Reshaping a nanobody against a DUF2493 domain-containing protein

A lysine projected from a helix in the target site, where three side chains of the starting nanobody met it: an asparagine, a phenylalanine and an aspartate. The target was a DUF2493 domain-containing protein from a marine sediment metagenome. All structures and binding outcomes described here were computed, and none came from an assay.

Target sequence: MKVIVCGDRHWIGWAAIKRELERLPSDTVIIHGAAKGADTIAGVLGVRMGLEVRVYPAEWEQFGRAAGAIRNKWMLDARPNLVLAFHNDIRRSRGTANMIGIARKKGVEVKLFED

Starting nanobody: QVQLQESGGGLVQAGGSLRLSCKASGILVSEYVMTWYRQAPGKERELVALILSKGIIKTVDSVKGRFTISRDNVQNTVYLEMNNLKPEDTAVYYCNAFNIETADDYWGQGTQVTVSS

Modelled complex:
Amino acid sequence: MKVIVCGDRHWIGWAAIKRELERLPSDTVIIHGAAKGADTIAGVLGVRMGLEVRVYPAEWEQFGRAAGAIRNKWMLDARPNLVLAFHNDIRRSRGTANMIGIARKKGVEVKLFED
Amino acid sequence: QVQLQESGGGLVQAGGSLRLSCKASGILVSEYVMTWYRQAPGKERELVALILSKGIIKTVDSVKGRFTISRDNVQNTVYLEMNNLKPEDTAVYYCNAFNIETADDYWGQGTQVTVSS
């Protein structure tokens, strides 16, 4: 199972992310975009749980302002089964809103979590 | 109404060359991020090369120096020139068009490339 974790760059709710990751199969691959907050927390928790973690950093120098959207597209091209988004106001986050938008267009299940 | 049609695949001996074409209709290739992907049997789909609307090109290290992506805006076509082909290049090659602003995302049906040793 392949799961994207995205969300607030300021997310500190470790328990919320841990709870959702613990519900996943033991062969789950965690995918994230290397952002601060939710992405980083998911990466650390994934490693502690013995899960494979795949990291897709945005290539800002090469692609400029398009880098975030291209990186999000690349994560979804890996054909994930699920997106877990941790954010209290996705209207204020272009990166998280973009990920959710593309995922829904592709028919990938999205679960949004608030604190 | 949007279509991406790949062509130019086939069977070739190692060391040989092929040129893949991706002809678009219903969109302008100059307005999209155009990407070649490939997928070998039992493997995950992988990026090969891309060209942005502004002409910036990225080619992955495994094919750098052997494969070249290009775009012809008049023919509304994107190409992948493949030289010094290896058996490891055997895969179905897919053309993709992605619009950063709209998130529109279109895929071709793929063209088979088989490189014999």

Residues are numbered sequentially along each chain, without an antibody numbering scheme. The nanobody's CDR3 loop met that lysine, Lys73, along with target Ile102 and Lys105, while CDR2 lay against target Phe63. Framework residues reached target Trp74, Asp77 and Arg54. Each round made one or two swaps in the binder and was compared with the baseline, the best design so far.

Round 1. The CDR3 swaps p.Phe98Val and p.Asp104Phe sent computed binding down sharply. In the baseline, binder Phe98 rested against target Lys73 and Ile102, and binder Asp104 formed a salt bridge with target Lys105. The variant could not be placed reliably on the target, so its contacts were unknown. Valine offers less surface than an aromatic ring and phenylalanine cannot form a salt bridge, so either swap could have been responsible. Neither was kept.

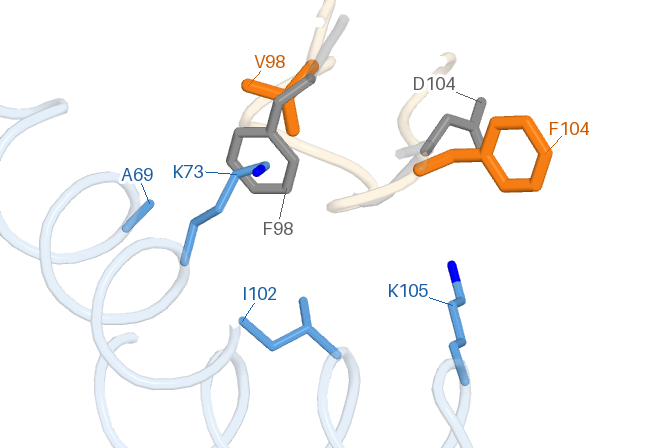
The swaps p.Phe98Val and p.Asp104Phe, with old side chains in gray, new ones in orange, and target Ala69, Lys73, Ile102 and Lys105 in blue. Each close-up shows one of several predicted models, with close polar atoms joined by dashes; the text counts only contacts that most of the models share.

Round 2. With p.Leu50Val and p.Lys58Ser in CDR2, the design scored about level with the baseline. The smaller Val50 still touched target Phe63 and Trp74. Ser58 kept the lysine's contacts with target Gln62 and Phe63 but lost its salt bridge to Glu59, and binder Ile100 lost contact with target Ala66. The salt bridge therefore seemed dispensable, at least in this pairing. The starting design remained the baseline.

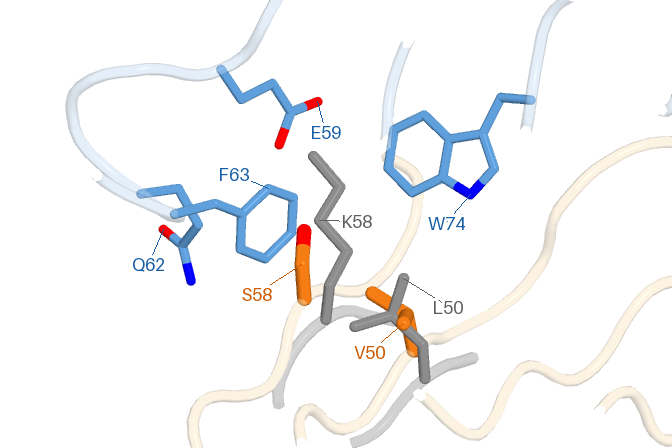
The swaps p.Leu50Val and p.Lys58Ser beside target Glu59, Gln62, Phe63 and Trp74.

Round 3. Combining p.Lys58Asn in CDR2 with p.Thr102Glu in CDR3 gave a far poorer predicted binder. Binder Lys58 had paired with target Glu59, and the backbone of binder Thr102 had hydrogen-bonded to target Lys105. No dependable model of the new complex emerged. Since round 2 had tolerated losing the salt bridge, that loss alone was an unlikely explanation, and the effects of the two swaps could not be separated. Both were dropped.

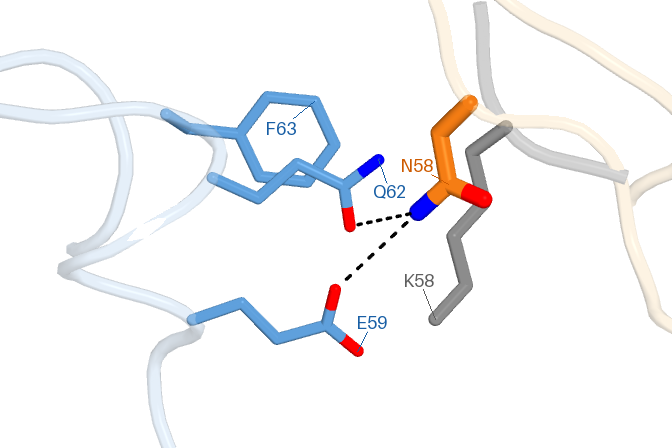
The swap p.Lys58Asn with target Glu59, Gln62 and Phe63.

Round 4. Predicted affinity was higher after p.Glu31Ser in CDR1 and p.Ala103Phe in CDR3. Binder position 31 made no steady contact as either residue. Ala103 had only grazed target Ile102 and Lys105, whereas Phe103 lay against target Asn98, Gly101 and Ile102. A glycine leaves room on a helix surface for a large side chain, so covering this patch probably supplied the gain, although neither swap was tested alone. Both entered the baseline.

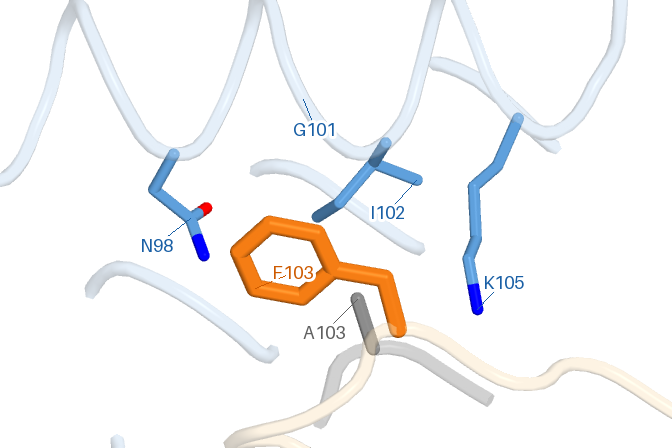
The swap p.Ala103Phe with target Asn98, Gly101, Ile102 and Lys105.

Round 5. A design carrying p.Ile56Leu in CDR2 and p.Phe98Met in CDR3 ranked far lower than the baseline. Binder Ile56 had touched target Phe63, and Phe98 had touched target Lys73 and Ile102, but the variant's placement was too uncertain for comparison. Both swaps preserved hydrophobic character, which suggested that shape mattered at one or both positions. Flexible methionine may have been a poor substitute for a flat ring. The pair was discarded.

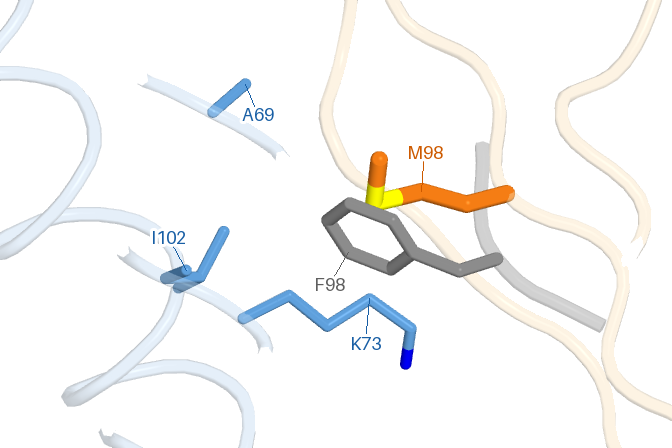
The swap p.Phe98Met near target Ala69, Lys73 and Ile102.

Round 6. On its own, p.Ile56Pro left computed binding essentially unchanged. Proline sat against target Phe63 as isoleucine had. Elsewhere, binder Tyr37 gained packing against target Asp77 and Phe103 against target Lys105, while Ile100 lost target Ala66. This part of CDR2 apparently accepted a compact ring, but the swap was not adopted in this round.

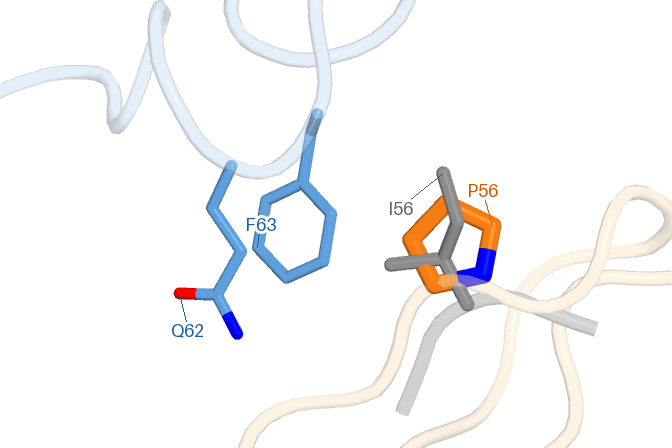
The swap p.Ile56Pro beside target Gln62 and Phe63.

Round 7. The CDR2 pair p.Leu50Tyr and p.Lys58Tyr scored far below the baseline. Binder Leu50 and Lys58 had both leaned on target Phe63 and Trp74, with the lysine also pairing with Glu59. Two bulky rings may have crowded this already aromatic patch, though there was no trustworthy bound structure to confirm it. The baseline stood.

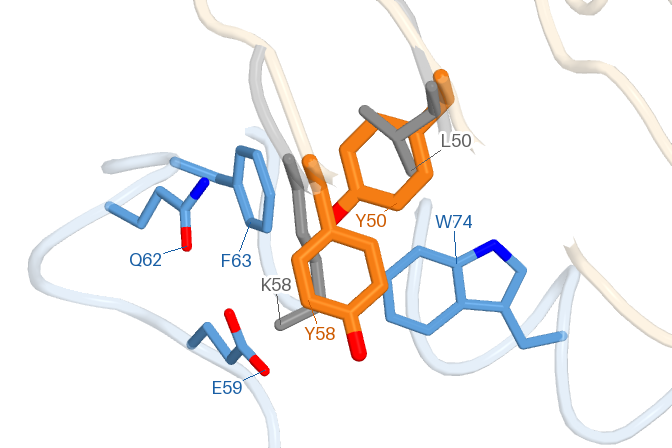
The swaps p.Leu50Tyr and p.Lys58Tyr with target Glu59, Gln62, Phe63 and Trp74.

Round 8. Predicted affinity held about steady with p.Phe103Leu in CDR3. Leucine kept the contacts with target Gly101 and Ile102 and exchanged Asn98 for Lys105, while binder Asp105 gained packing against target Lys73. The patch thus seemed to accept a sizeable hydrophobic side chain whether or not it was aromatic. Phe103 stayed in the baseline.

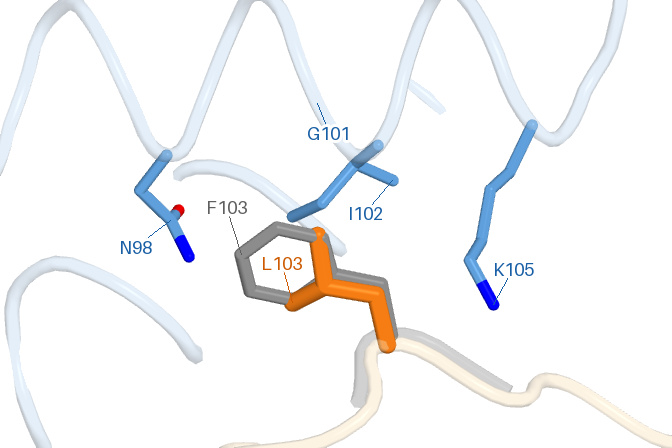
The swap p.Phe103Leu with target Asn98, Gly101, Ile102 and Lys105.

Round 9. Computed binding went down with p.Ile100Phe in CDR3. Isoleucine had rested on target Ala66 and Ala69, whereas the ring lay on Ala69 and Ile70. Binder Phe103 traded target Asn98 for Lys105, and binder Leu52 and Lys58 lost their packing against target Ile70 and Glu59, respectively. These scattered changes suggested that the larger side chain disturbed the fit of both loops. Isoleucine was retained.

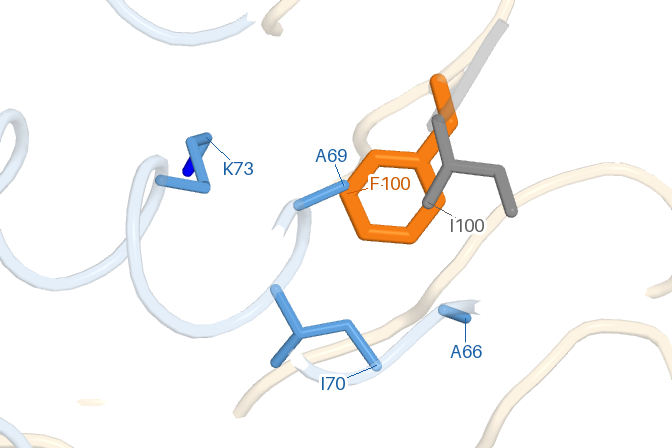
The swap p.Ile100Phe among target Ala66, Ala69, Ile70 and Lys73.

Round 10. Together, p.Lys58Met and p.Phe103Leu made a much poorer predicted binder. Lys58 had lain against target Glu59, Phe63 and Trp74, and Phe103 against the patch around target Gly101, but the new contacts could not be established. Because Leu103 alone had been neutral, suspicion fell on Met58 or on the combination. Lost charge was at most a partial explanation, given the tolerance of Ser58 in round 2. Neither swap was carried forward.

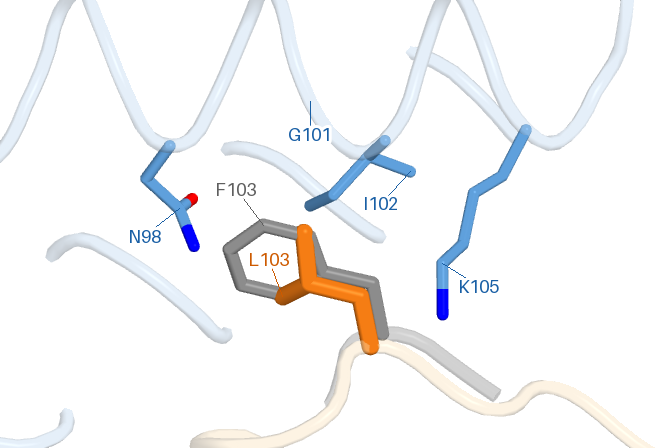
The swap p.Phe103Leu shown against target Asn98, Gly101, Ile102 and Lys105.

Round 11. After the single CDR3 swap p.Phe98Glu, predicted affinity was far lower. The variant had no well-defined position on the target, but this time the loss could be assigned to one residue. The binder's ring had covered target Lys73 and Ile102, and a negative charge did not make up for it despite the nearby lysine. Lysine has a long hydrocarbon stem, so this spot probably called for broad nonpolar packing, a reading consistent with the valine and methionine variants. Phe98 was kept.

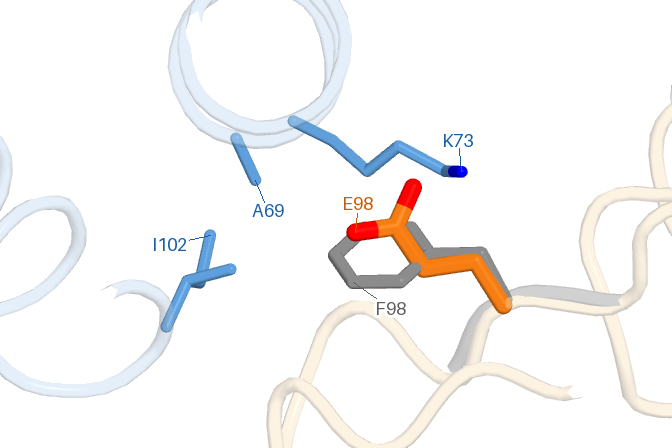
The swap p.Phe98Glu laid onto the baseline's pose, with target Ala69, Lys73 and Ile102.

Round 12. The design with p.Leu52Ser in CDR2 and p.Thr102Ser in CDR3 scored above the baseline. Ser52 kept leucine's contact with target Phe63 but gave up Ile70, and Ser102 preserved the backbone hydrogen bond to target Lys105. Binder Tyr37 and Asp105 gained packing against target Asp77 and Lys73, respectively. Smaller side chains may have let the surfaces settle together, but neither swap could be credited separately. Both were carried forward.

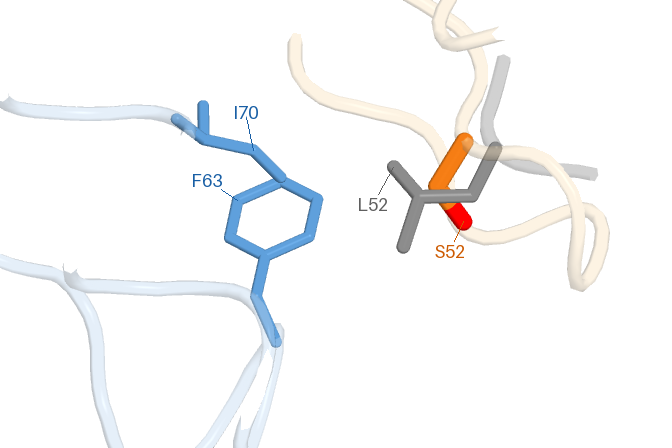
The swap p.Leu52Ser beside target Phe63 and Ile70.

Round 13. Introducing p.Asn96Ser at the base of CDR3 gave a design that ranked lower. Serine, like asparagine, hydrogen-bonded to target Lys73. However, binder Asp105 lost its packing against that lysine, while Phe98 gained contact with target Ala69. The shorter side chain may have held the lysine in a less favorable position, so that keeping the hydrogen bond was not enough. Asn96 remained.

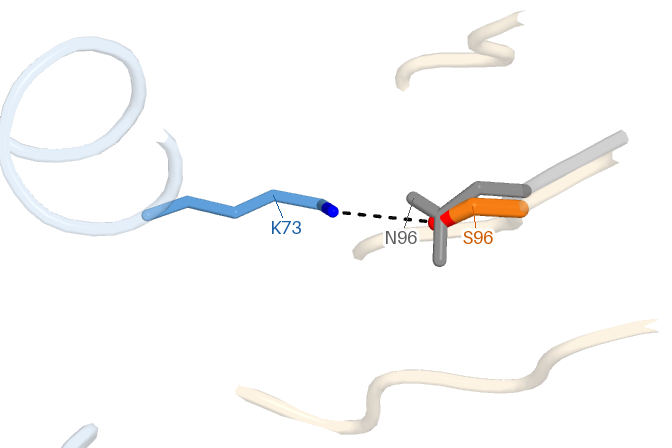
The swap p.Asn96Ser with target Lys73.

Round 14. Computed binding went up with p.Ile57Thr in CDR2. Both residues hydrogen-bonded to target Gln62 through the binder's backbone, and the contacts did not explain the gain. Threonine keeps isoleucine's branching near the backbone while being smaller and more polar. It joined the baseline.

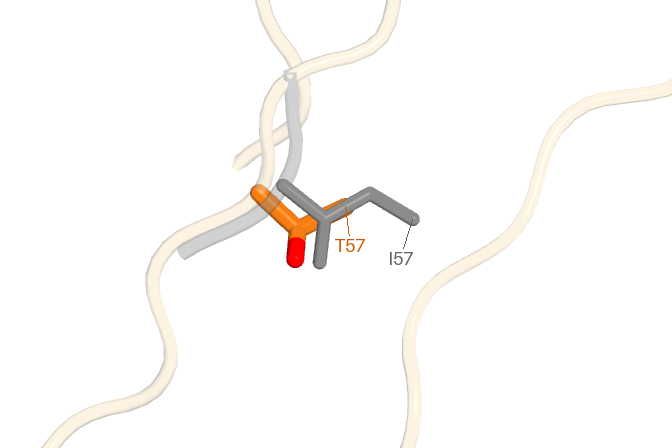
The swap p.Ile57Thr, with no target residue near enough to be drawn.

Round 15. Applied to this baseline, p.Ile56Pro produced a better predicted binder. Proline touched target Gln62 and Phe63 just as isoleucine had, so no new contact accounted for the result. The same swap had been neutral in round 6, before Ser52, Thr57 and Ser102 were present. Proline restricts the backbone, and perhaps that restraint became useful only in the altered loop. Pro56 was adopted.

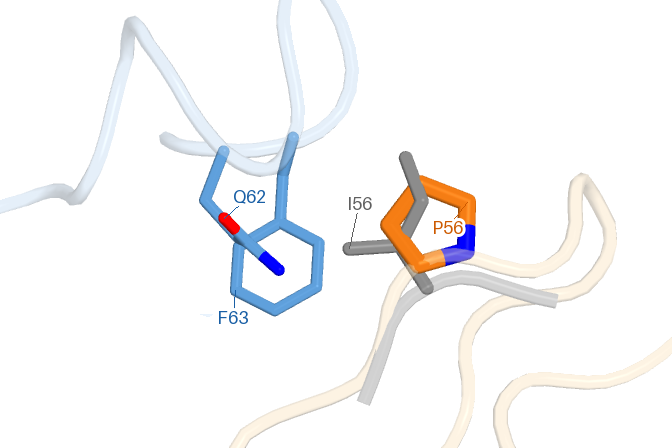
The swap p.Ile56Pro next to target Gln62 and Phe63.

Round 16. With p.Pro56Val in CDR2 and p.Phe103Gly in CDR3, the design ranked far lower. Val56 kept the contacts with target Gln62 and Phe63, and binder Leu50 gained one with target Trp74. Gly103, however, only brushed target Ile102 and Lys105, where phenylalanine had covered Gly101 and Ile102. Uncovering that patch was the likelier cause, in keeping with rounds 4 and 8, although losing the proline may also have contributed. Both swaps were rejected.

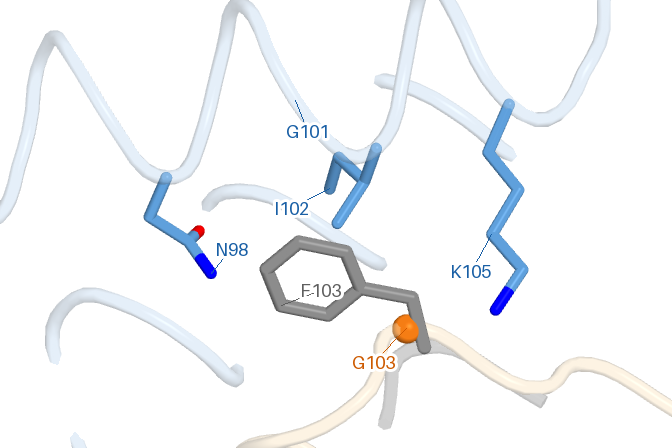
The swap p.Phe103Gly with target Asn98, Gly101, Ile102 and Lys105.

The best design was the baseline set in round 15, carrying p.Glu31Ser, p.Leu52Ser, p.Ile56Pro, p.Ile57Thr, p.Thr102Ser and p.Ala103Phe. It ranked far higher than the starting nanobody, and its interface was predicted with confidence.

Final nanobody: QVQLQESGGGLVQAGGSLRLSCKASGILVSSYVMTWYRQAPGKERELVALISSKGPTKTVDSVKGRFTISRDNVQNTVYLEMNNLKPEDTAVYYCNAFNIESFDDYWGQGTQVTVSS

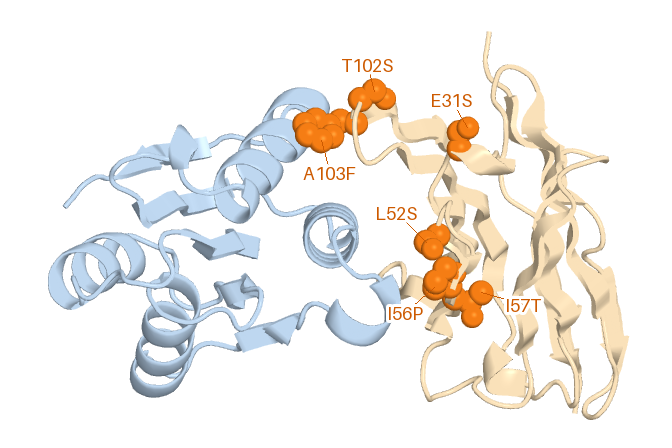
The whole final complex, with the target in pale blue, the binder in pale orange and the side chains that differ from the start as orange spheres.

Against this target, the predictions favored a CDR3 that surrounded target Lys73 with the ring of Phe98, a hydrogen bond from Asn96 and a salt bridge from Asp105. They also favored a large hydrophobic residue at binder position 103, phenylalanine or leucine, over target Gly101 and Ile102, and isoleucine over phenylalanine at position 100. Around target Gln62 and Phe63, the preferred CDR2 combined Leu50, a small Ser52, a rigid Pro56, Thr57 and Lys58, with Ser52 tested only alongside Ser102. Binder Asp104 paired with target Lys105. The framework contacts were never varied: Tyr37, Arg45 and Trp107 met target Asp77, Leu47 met target Trp74, and Glu44 paired with target Lys2 and Arg54.

The clearest binder residues to avoid were Glu98, Ser96 and Phe100, each of which lowered predicted affinity on its own. With less certainty, because they came in paired swaps, the predictions also disfavored valine or methionine at 98, glycine at 103, and asparagine, methionine or tyrosine at 58.